The target is DksA, a bacterial transcription factor that binds RNA polymerase. The site on it is a mostly helical surface that mixes charged and hydrophobic side chains, and the binder is a nanobody (VHH).

Target sequence: MTEQELLAQPDAAYMDEAQQDFFRDLLLRQRQELQARIEGEFGELRDLERPSDEADLASREEQRQWQLRLLEREKKLLDKIDEALERLARGDYGWCQETGEPIGLRRLLLRPTATLCIEAKERQEKRERHVRHN

Starting nanobody: QVQLQESGGGLVQPGGSLRLSCIASGRTDEIYEMGWFRQVPGKERTFVSGILKLFEDDYYVNSVKGRFTISRDRAKNTVYLQMNSLKPEDTAVYYCAAQDVKKWDIYWGQGTQVTVSS

This is the structural model for those sequences.
């Protein structure tokens, strides 16, 4: 099933077996690709540890630090993918954890690991701003 | 073989807002991550925010979280940094960066000045 076919379905079909299979397949493919990318990135980090001069040293350290941030973020994203696959297994995928309303197919196509609808996500962000002090 | 061009910098009062743009051109199909860094004169360049191609996952350094938002326009190969509630400490040259993890190349823009002062 294509993205166009998915979005053309009636609202009553929301998270039926076919739609769940679509997102399960999407998440499994992305999980495999992400795991392979993380493994390759560890190899490339070892190569960055051998600079040839002082100018190269400073530039390679900047690159190394960004690569470490990327790896850390990718590991967190891998965890989110696993949590989304678990929600599919339980039958909870696609429904807002705060309100019980649909997250929506368009939002899930962009961010298939989302757990909150837009309204609930906006409320969470407002609470975070009110707690934060200068 | 990726070229980056920033725009949107300027002078703004504390509490104000600016929106930075970064247009990518060239071999952009291989870019996995784009991000923003900033540099205060005499100090090293530091990370501000990044956005991954994968699920458009965005992340931030703690000092800007809740105030800055990174986003992407896929059709225009453009990344934005919406900066709200600006503080004098945010004064810096802001650099757009892009990373192709297959080749481990980092591409940098020329930088755009952001100045936050009364």
């Amino acid at each position: 099933m294509t993205e166009q076919e998915l979005l053309a379905q009636p609202d009553a079909a929301y998270m039926d077996e076919a739609q769940q299979d679509f997102f399960r397949d999407l998440l499994l493919r992305q999980r495999q690709e992400l795991q392979a990318r993380i493994e390759g990135e560890f190899g490339e980090l070892r190569d960055l540890e051998r600079p040839s001069d002082e100018a190269d040293l400073a530039s390679r350290e900047e690159q190394r630090q960004w690569q470490l941030r990327l790896l850390e973020r990718e590991k967190k994203l891998l965890d989110k993918i696993d949590e989304a696959l678990e929600r599919l297994a339980r039958g909870d995928y696609g429904w807002c954890q705060e309100t019980g309303e649909p997250i929506g197919l368009r939002r899930l196509l962009l961010r298939p690991t989302a757990t909150l609808c837009i309204e609930a996500k906006e409320r969470q962000e407002k609470r975070e701003r009110h707690v934060r002090h200068n | 073989q990726v070229q980056l061009q920033e725009s949107g910098g300027g002078l703004v009062q504390p509490g104000g807002s600016l929106r930075l743009s970064c247009i990518a051109s060239g071999r952009t199909d291989e870019i996995y991550e784009m991000g923003w860094f900033r540099q205060v004169p005499g100090k090293e360049r530091t990370f501000v925010s990044g956005i991954l191609k994968l699920f458009e996952d965005d992340y931030y350094v703690n000092s800007v979280k809740g105030r800055f938002t990174i986003s992407r326009d896929r059709a225009k190969n453009t990344v934005y940094l919406q900066m709200n509630s600006l503080k004098p400490e945010d004064t810096a040259v802001y650099y757009c960066a892009a990373q192709d993890v297959k080749k481990w190349d980092i591409y940098w823009g020329q930088g755009t000045q952001v100045t936050v002062s009364s």

Residues are numbered sequentially along each chain, with no antibody numbering scheme. The site takes in the target's helical stretches from Q30 to E44 and from E62 to K80, along with the region around L110 and R111. The starting nanobody meets it with all three CDR loops and part of its framework.

Every structure and every effect of a sequence change here is computed, not measured. Each variant is made from the best design so far, called the reference, and compared with it.

What does D57S do in CDR2 of the starting nanobody?

Result: Predicted affinity falls, and the starting design remains the reference. The binder's D57 forms salt bridges with the target's R73 and K80 while resting against L77. Serine keeps the L77 contact but is neutral and shorter, and the salt bridges disappear. Elsewhere, the binder's F47 comes away from the target's W66, and its L52 from the target's L70. The likely cost is the loss of a negative charge beside a basic patch.

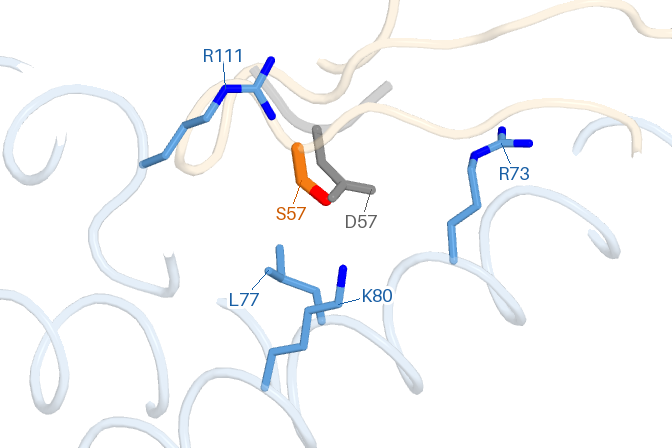
The D57S swap near target R73, L77, K80 and R111, with the old side chain in gray, the new one in orange and target residues in blue. In every panel, a dashed line is a polar contact in that particular model; the description keeps to bonds found in a majority of the models.

How does the binder respond to L54Q, also in CDR2?

Result: The swap is computed to be favorable, and this variant becomes the reference. The binder's L54 lies against the target's Q30, L34 and L77. Glutamine gives up those contacts and forms a hydrogen bond to the target's E33.

The neighbors adjust too. The binder's F55 picks up the target's L34 and leaves I81, its Q99 gains a hydrogen bond to the target's W66, and its F47 and L52 lose their contacts with the target's W66 and L70. A plausible reading is that an amide suits this partly polar spot, while F55 takes over covering L34.

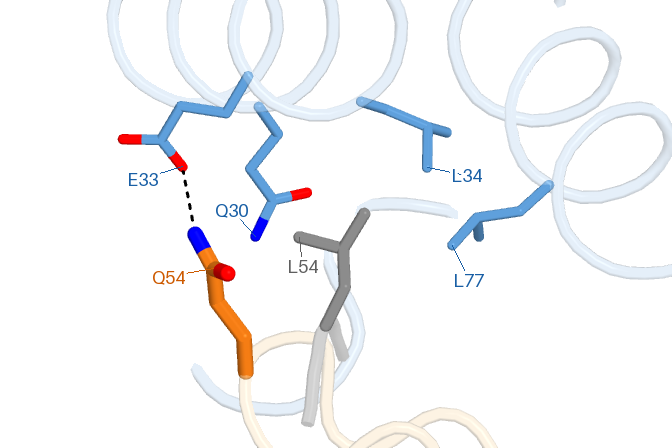
The L54Q swap with target Q30, E33, L34 and L77.

With Q54 in place, what comes of E56G?

Result: Predicted affinity falls sharply, so the swap is dropped. In the reference, the binder's E56 leans on the target's L110, whereas glycine only grazes L110 and R111. The binder's D57 gains salt bridges to the target's K80 and R111, and its V101 reaches the target's R37, but these do not compensate. In CDR3, Q99 loses its hydrogen bond to the target's W66 and W104 leaves the target's G40. Glycine removes an acidic side chain and makes the backbone more flexible, either of which could unsettle CDR2.

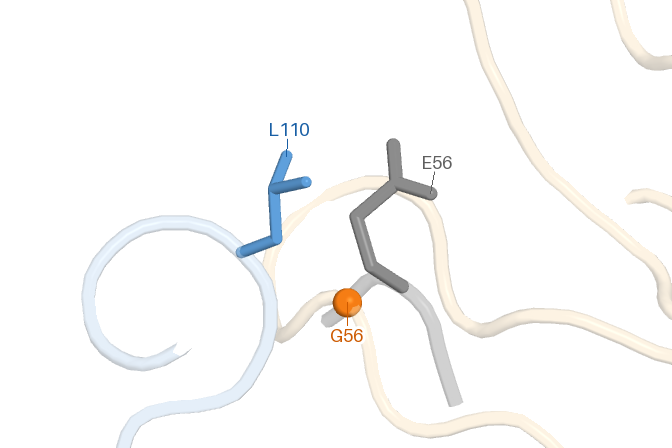
The E56G swap beside target L110.

What happens one position earlier, with F55L?

Result: This swap is computed to be strongly unfavorable and is not kept. The binder's F55 sits against the target's Q30, L34 and L77, a largely hydrophobic patch between the helical stretches. With leucine, the complex cannot be modelled with confidence, so there are no new contacts to compare. Leucine is hydrophobic too, which suggests that the size or flat shape of the ring matters here.

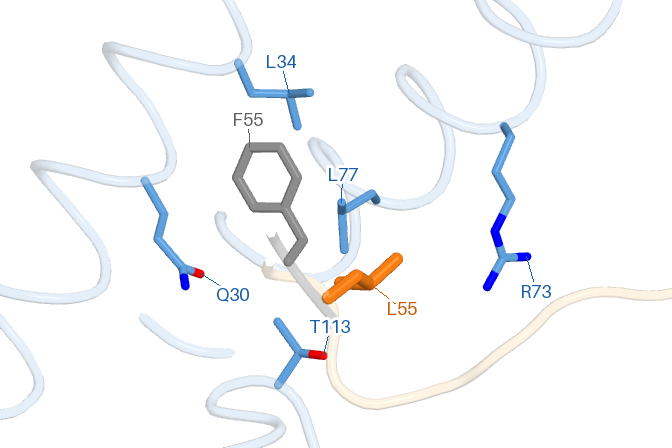
The F55L swap, with the variant laid onto the earlier design's pose, near target Q30, L34, R73, L77 and T113.

What is the effect of D58E, which lengthens an acidic side chain in CDR2?

Result: There is a large fall in predicted affinity, and the reference stands. The binder's D58 forms a salt bridge with the target's R111. Glutamate keeps that bridge and shows a backbone hydrogen bond to the target's R73, while the binder's D57 gains a salt bridge to the target's K80. These contacts do not explain the fall. The extra methylene may fit poorly in the loop, but that is conjecture.

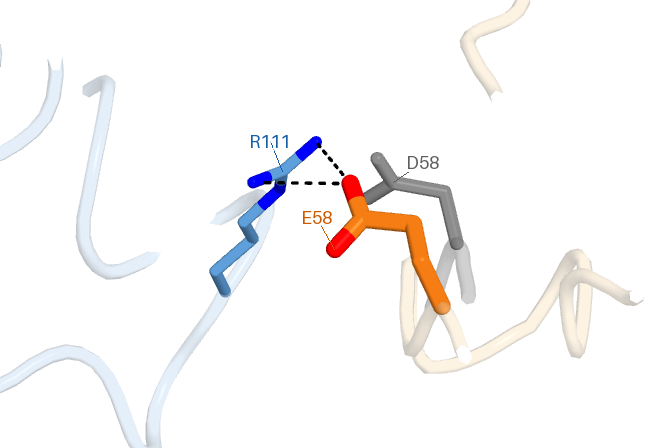
The D58E swap beside target R111.

Over in CDR3, how does W104F fare?

Result: Predicted affinity rises, and the variant carrying L54Q+W104F becomes the reference. The binder's W104 lies across the target's R37, G40, E41 and E44, and its backbone forms a hydrogen bond to Q63. Phenylalanine keeps all of this except the contact with R37.

Because glycine has no side chain, the target's G40 leaves a shallow place on the helix where a flat ring can rest. The smaller ring may settle there more easily, although no new contact appears to account for the gain.

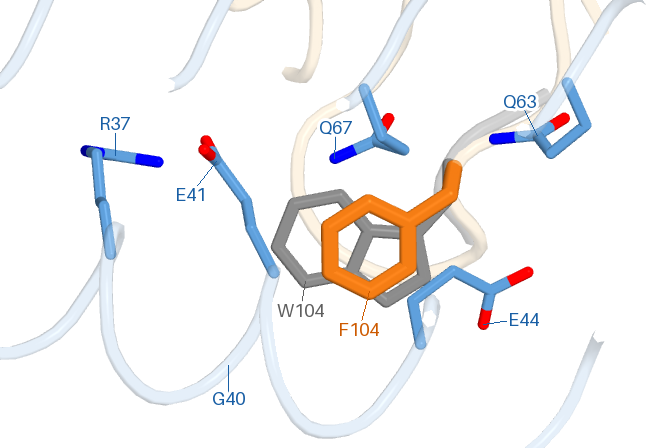
The W104F swap with target R37, G40, E41, E44, Q63 and Q67.

What does D58P do to this reference?

Result: Predicted affinity drops steeply, and aspartate stays. Here the binder's D58 has both a salt bridge to the target's R111 and a backbone hydrogen bond to R73. Proline makes only glancing contact with either. Next door, the binder's D57 loses the target's R73 and L77 and turns to K80. The binder's E33 trades its hydrogen bond to the target's W66 for a salt bridge with R73, and its L52 also meets R73. Proline has no charge and restricts the backbone, which probably drives this rearrangement.

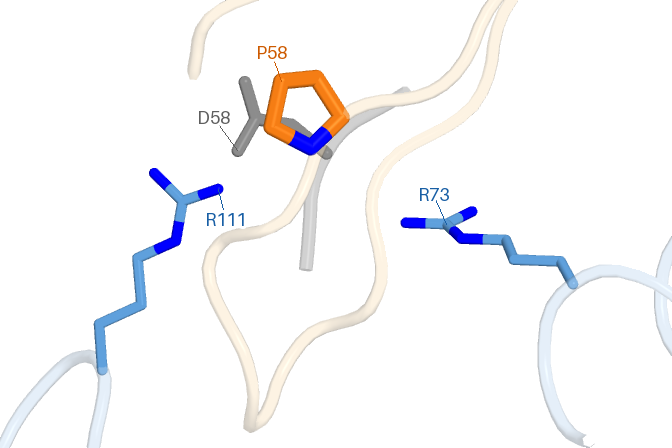
The D58P swap with target R73 and R111.

What happens when D57S is made on the L54Q+W104F background?

Result: The swap is computed to be strongly unfavorable and is set aside. As before, serine still touches the target's L77 but cannot replace the salt bridge from the binder's D57 to the target's R73. Hydrogen bonds also vanish from binder E33 to target W66, from the binder's D58 backbone to target R73, and from binder Y59 to target R69. The binder's F104 gains a contact with the target's Q67, which does not offset them. The aspartate seems to help hold a wider polar network in place.

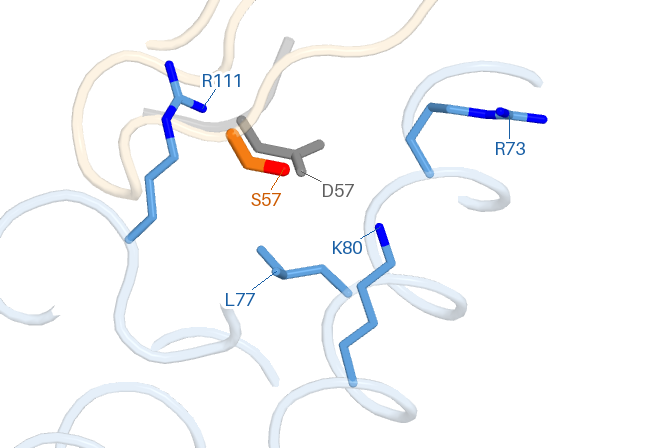
The D57S swap on the L54Q+W104F background, with target R73, L77, K80 and R111.

How does the shorter acid in E56D compare?

Result: Predicted affinity is essentially unchanged, and the reference keeps E56. The binder's glutamate touches the target's L110 and forms a backbone hydrogen bond to R111. Aspartate loses the L110 contact and retains the hydrogen bond. Set beside E56G, this suggests that touching L110 matters little. What counts may be the negative charge, or simply a residue less flexible than glycine that keeps the backbone near R111.

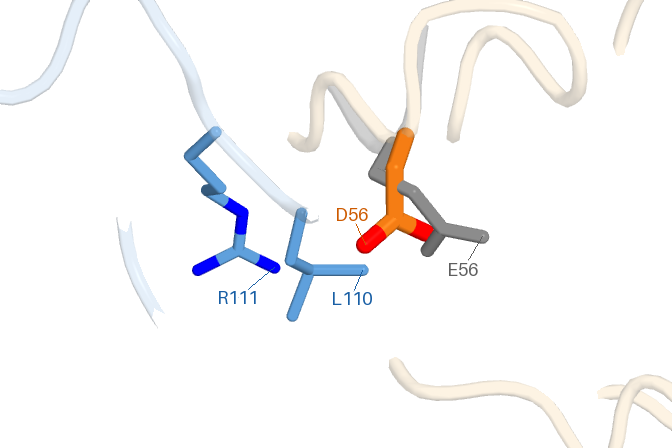
The E56D swap with target L110 and R111.

What follows from D58T?

Result: Predicted affinity falls a long way, so threonine is not carried forward. The binder's D58 links to the target's R73 and R111, but T58 makes no lasting contact with the target. The binder's Q54 shifts from the target's E33 to Q30 and L34, its F55 loses L34, and its own E33 loses the hydrogen bond to the target's W66.

Threonine and proline both remove the charge, yet glutamate keeps it and also does badly. The position therefore seems to need aspartate's particular combination of charge and short reach.

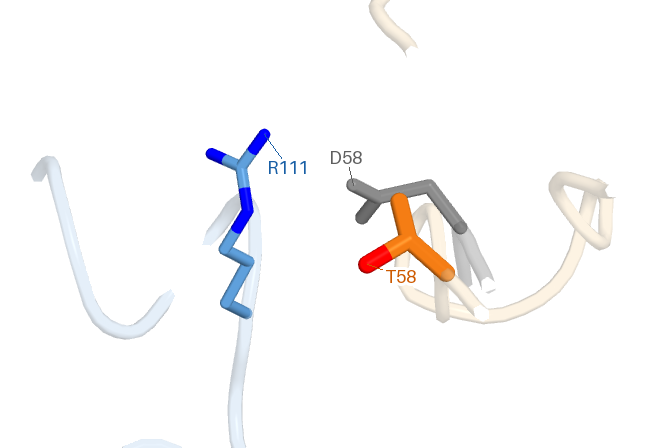
The D58T swap beside target R111.

What does a small polar residue do in F55S?

Result: The change is computed to be highly unfavorable, and F55 remains. Serine has little surface to offer the target's Q30, L34 and L77, which the binder's phenylalanine covers. As with leucine, the model gives no reliable placement of the binder. Together the variants suggest that this ring is an anchor for CDR2.

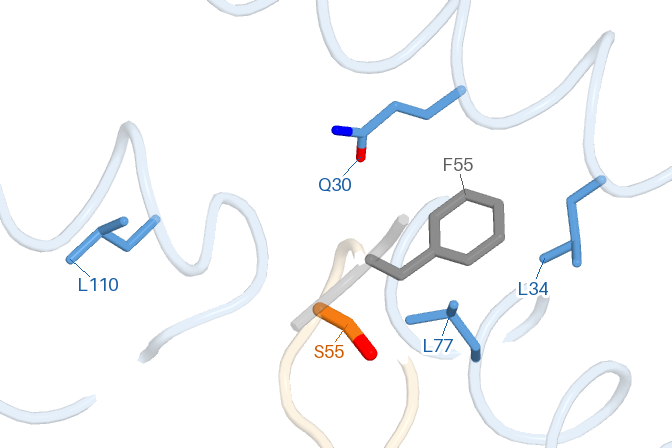
The F55S swap with target Q30, L34, L77 and L110.

How does F104R play out, putting a positive charge near the target's glutamates?

Result: Predicted affinity falls heavily, and the reference is unchanged. Arginine keeps the backbone hydrogen bond to the target's Q63 but loses the ring's contacts with G40, E41 and E44, and it forms no salt bridge with either glutamate. Farther off, the binder's E33 and Y59 lose their bonds to the target's R69, and its D58 loses the one to R73, while its E33 and F47 settle against the target's W66. Acidic though it is, this patch appears to prefer a flat ring to a flexible positive side chain.

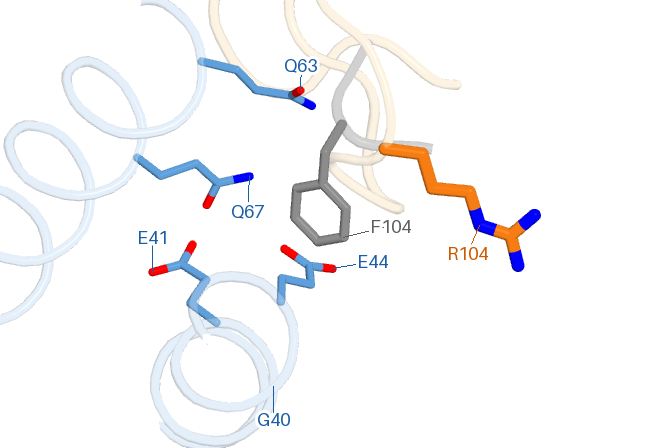
The F104R swap with target G40, E41, E44, Q63 and Q67.

What is the outcome of Q99E in CDR3?

Result: This swap is computed to be strongly unfavorable and is discarded. The binder's Q99 rests on the target's W66 and forms hydrogen bonds to both W66 and Q67. Glutamate keeps the packing and the Q67 bond and adds a salt bridge to the target's R37, but the hydrogen bond to W66 goes. The binder's E33 also loses its bond to W66, while its K65 gains a contact with the target's R132. A charge may be costly in this enclosed spot, and the polar contacts around W66 seem to be worth more than the new salt bridge.

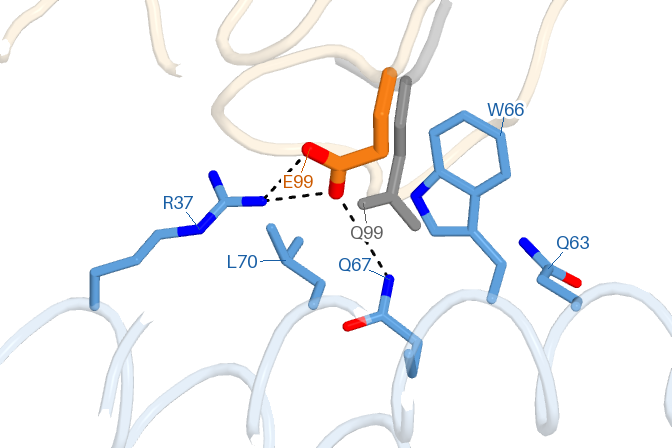
The Q99E swap with target R37, Q63, W66, Q67 and L70.

In CDR1, what does E33A do?

Result: Predicted affinity suffers a large fall, so the binder keeps E33. This glutamate forms a hydrogen bond to the target's W66 and a salt bridge with R69, whereas alanine merely touches W66. The binder's D58 and Y59 also lose their hydrogen bonds to the target's R73 and R69, and its W108 no longer lies against the target's E62. The glutamate probably helps position R69 and supports the neighboring CDR2 contacts.

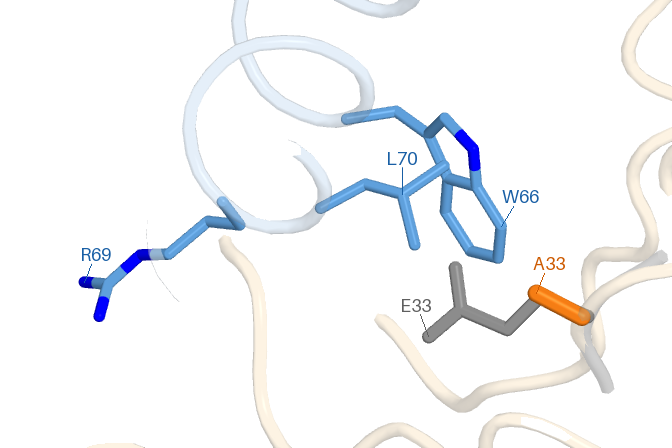
The E33A swap with target W66, R69 and L70.

What happens when Y59F removes a hydroxyl from CDR2?

Result: The swap is computed to be unfavorable and is not adopted. The binder's Y59 lies against the target's R73 and forms a hydrogen bond to R69. Phenylalanine preserves the R73 contact but cannot make that bond, and a new contact between the binder's R67 and the target's R129 does not make up for it. The hydroxyl's link to R69 is the likeliest reason tyrosine does better.

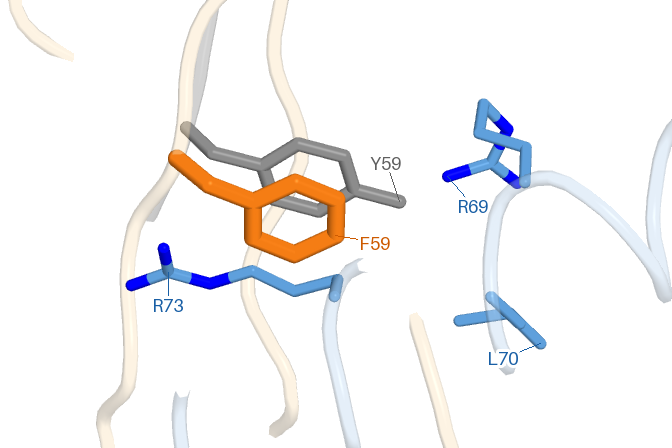
The Y59F swap with target R69, L70 and R73.

How does D57A turn out?

Result: Predicted affinity falls sharply, and the reference holds. Alanine cannot reproduce the salt bridge from the binder's D57 to the target's R73, and it offers less surface to L77. The complex is too uncertain for new contacts to be read. The outcome agrees with both serine variants in pointing to a need for negative charge here.

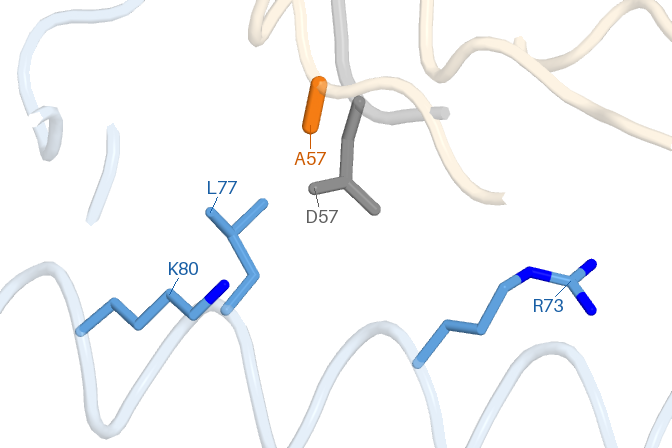
The D57A swap with target R73, L77 and K80.

What comes of exchanging an acid for an amide in the binder's E33Q?

Result: Predicted affinity falls, though less than with alanine, and the swap is not kept. Glutamine preserves the hydrogen bond to the target's W66 and lies against W66 and L70, but the salt bridge to R69 is gone. The binder's F47 and Y59 gain contacts with the target's W66. Meanwhile, its D58, Y59 and Q99 lose their hydrogen bonds to the target's R73, R69 and W66, respectively. Comparing the alanine and glutamine variants suggests that the bond to W66 and the charge facing R69 each contribute.

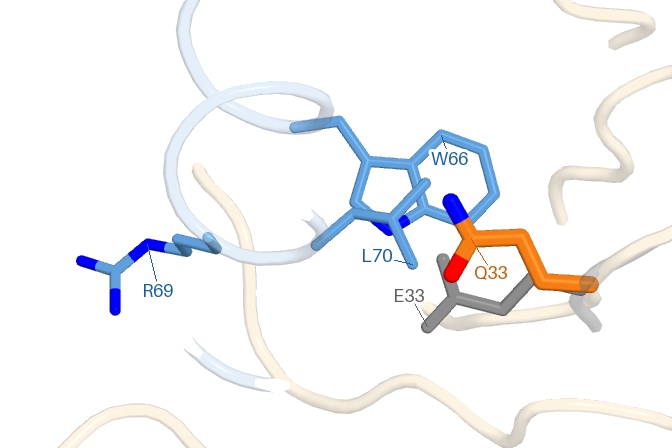
The binder's E33Q swap with target W66, R69 and L70.

The best design overall carries L54Q+W104F. Its predicted affinity is higher than that of the starting nanobody, and its interface is modelled with moderate confidence.

Final nanobody: QVQLQESGGGLVQPGGSLRLSCIASGRTDEIYEMGWFRQVPGKERTFVSGILKQFEDDYYVNSVKGRFTISRDRAKNTVYLQMNSLKPEDTAVYYCAAQDVKKFDIYWGQGTQVTVSS

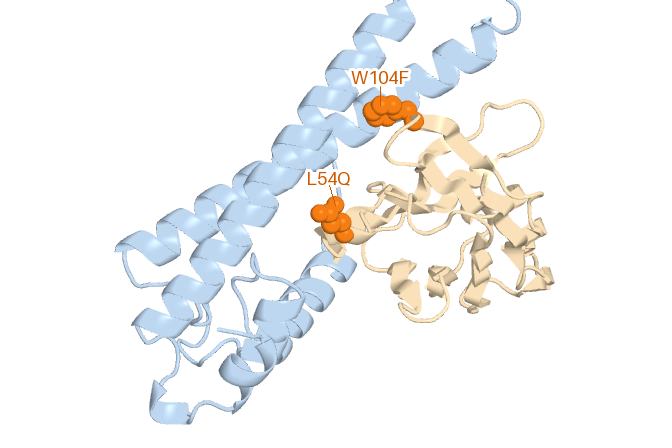
The whole final complex, with the target in pale blue, the binder in pale orange and the side chains that differ from the start as orange spheres.

For this target, the predictions favor a binder that pairs aromatic rings with precisely placed acids. Phenylalanine at binder position 55 covers the target's Q30, L34 and L77. Phenylalanine at 104 lies over the target's G40, E41 and E44, where it does better than tryptophan and far better than arginine. At binder position 54, glutamine reaching the target's E33 is preferred to leucine.

The target's arginines call for glutamate at binder position 33 facing R69, aspartate at 57 facing R73, and aspartate specifically at 58 facing R111. The binder's Y59 adds a hydroxyl for R69, and position 56 accepts either acid. The target's W66 is best met by hydrogen bonds from the binder's E33 and a neutral Q99. The binder's F37, A97, I106 and W108 also surround it, though none of these was varied.

The predictions disfavor neutralizing the acids at 33, 57 or 58, shrinking the ring at 55, putting glycine at 56, and adding charge at 99 or 104. They also caution against judging a swap by its salt bridges alone, since D58E keeps its bridge and Q99E gains one, yet both lose much predicted affinity.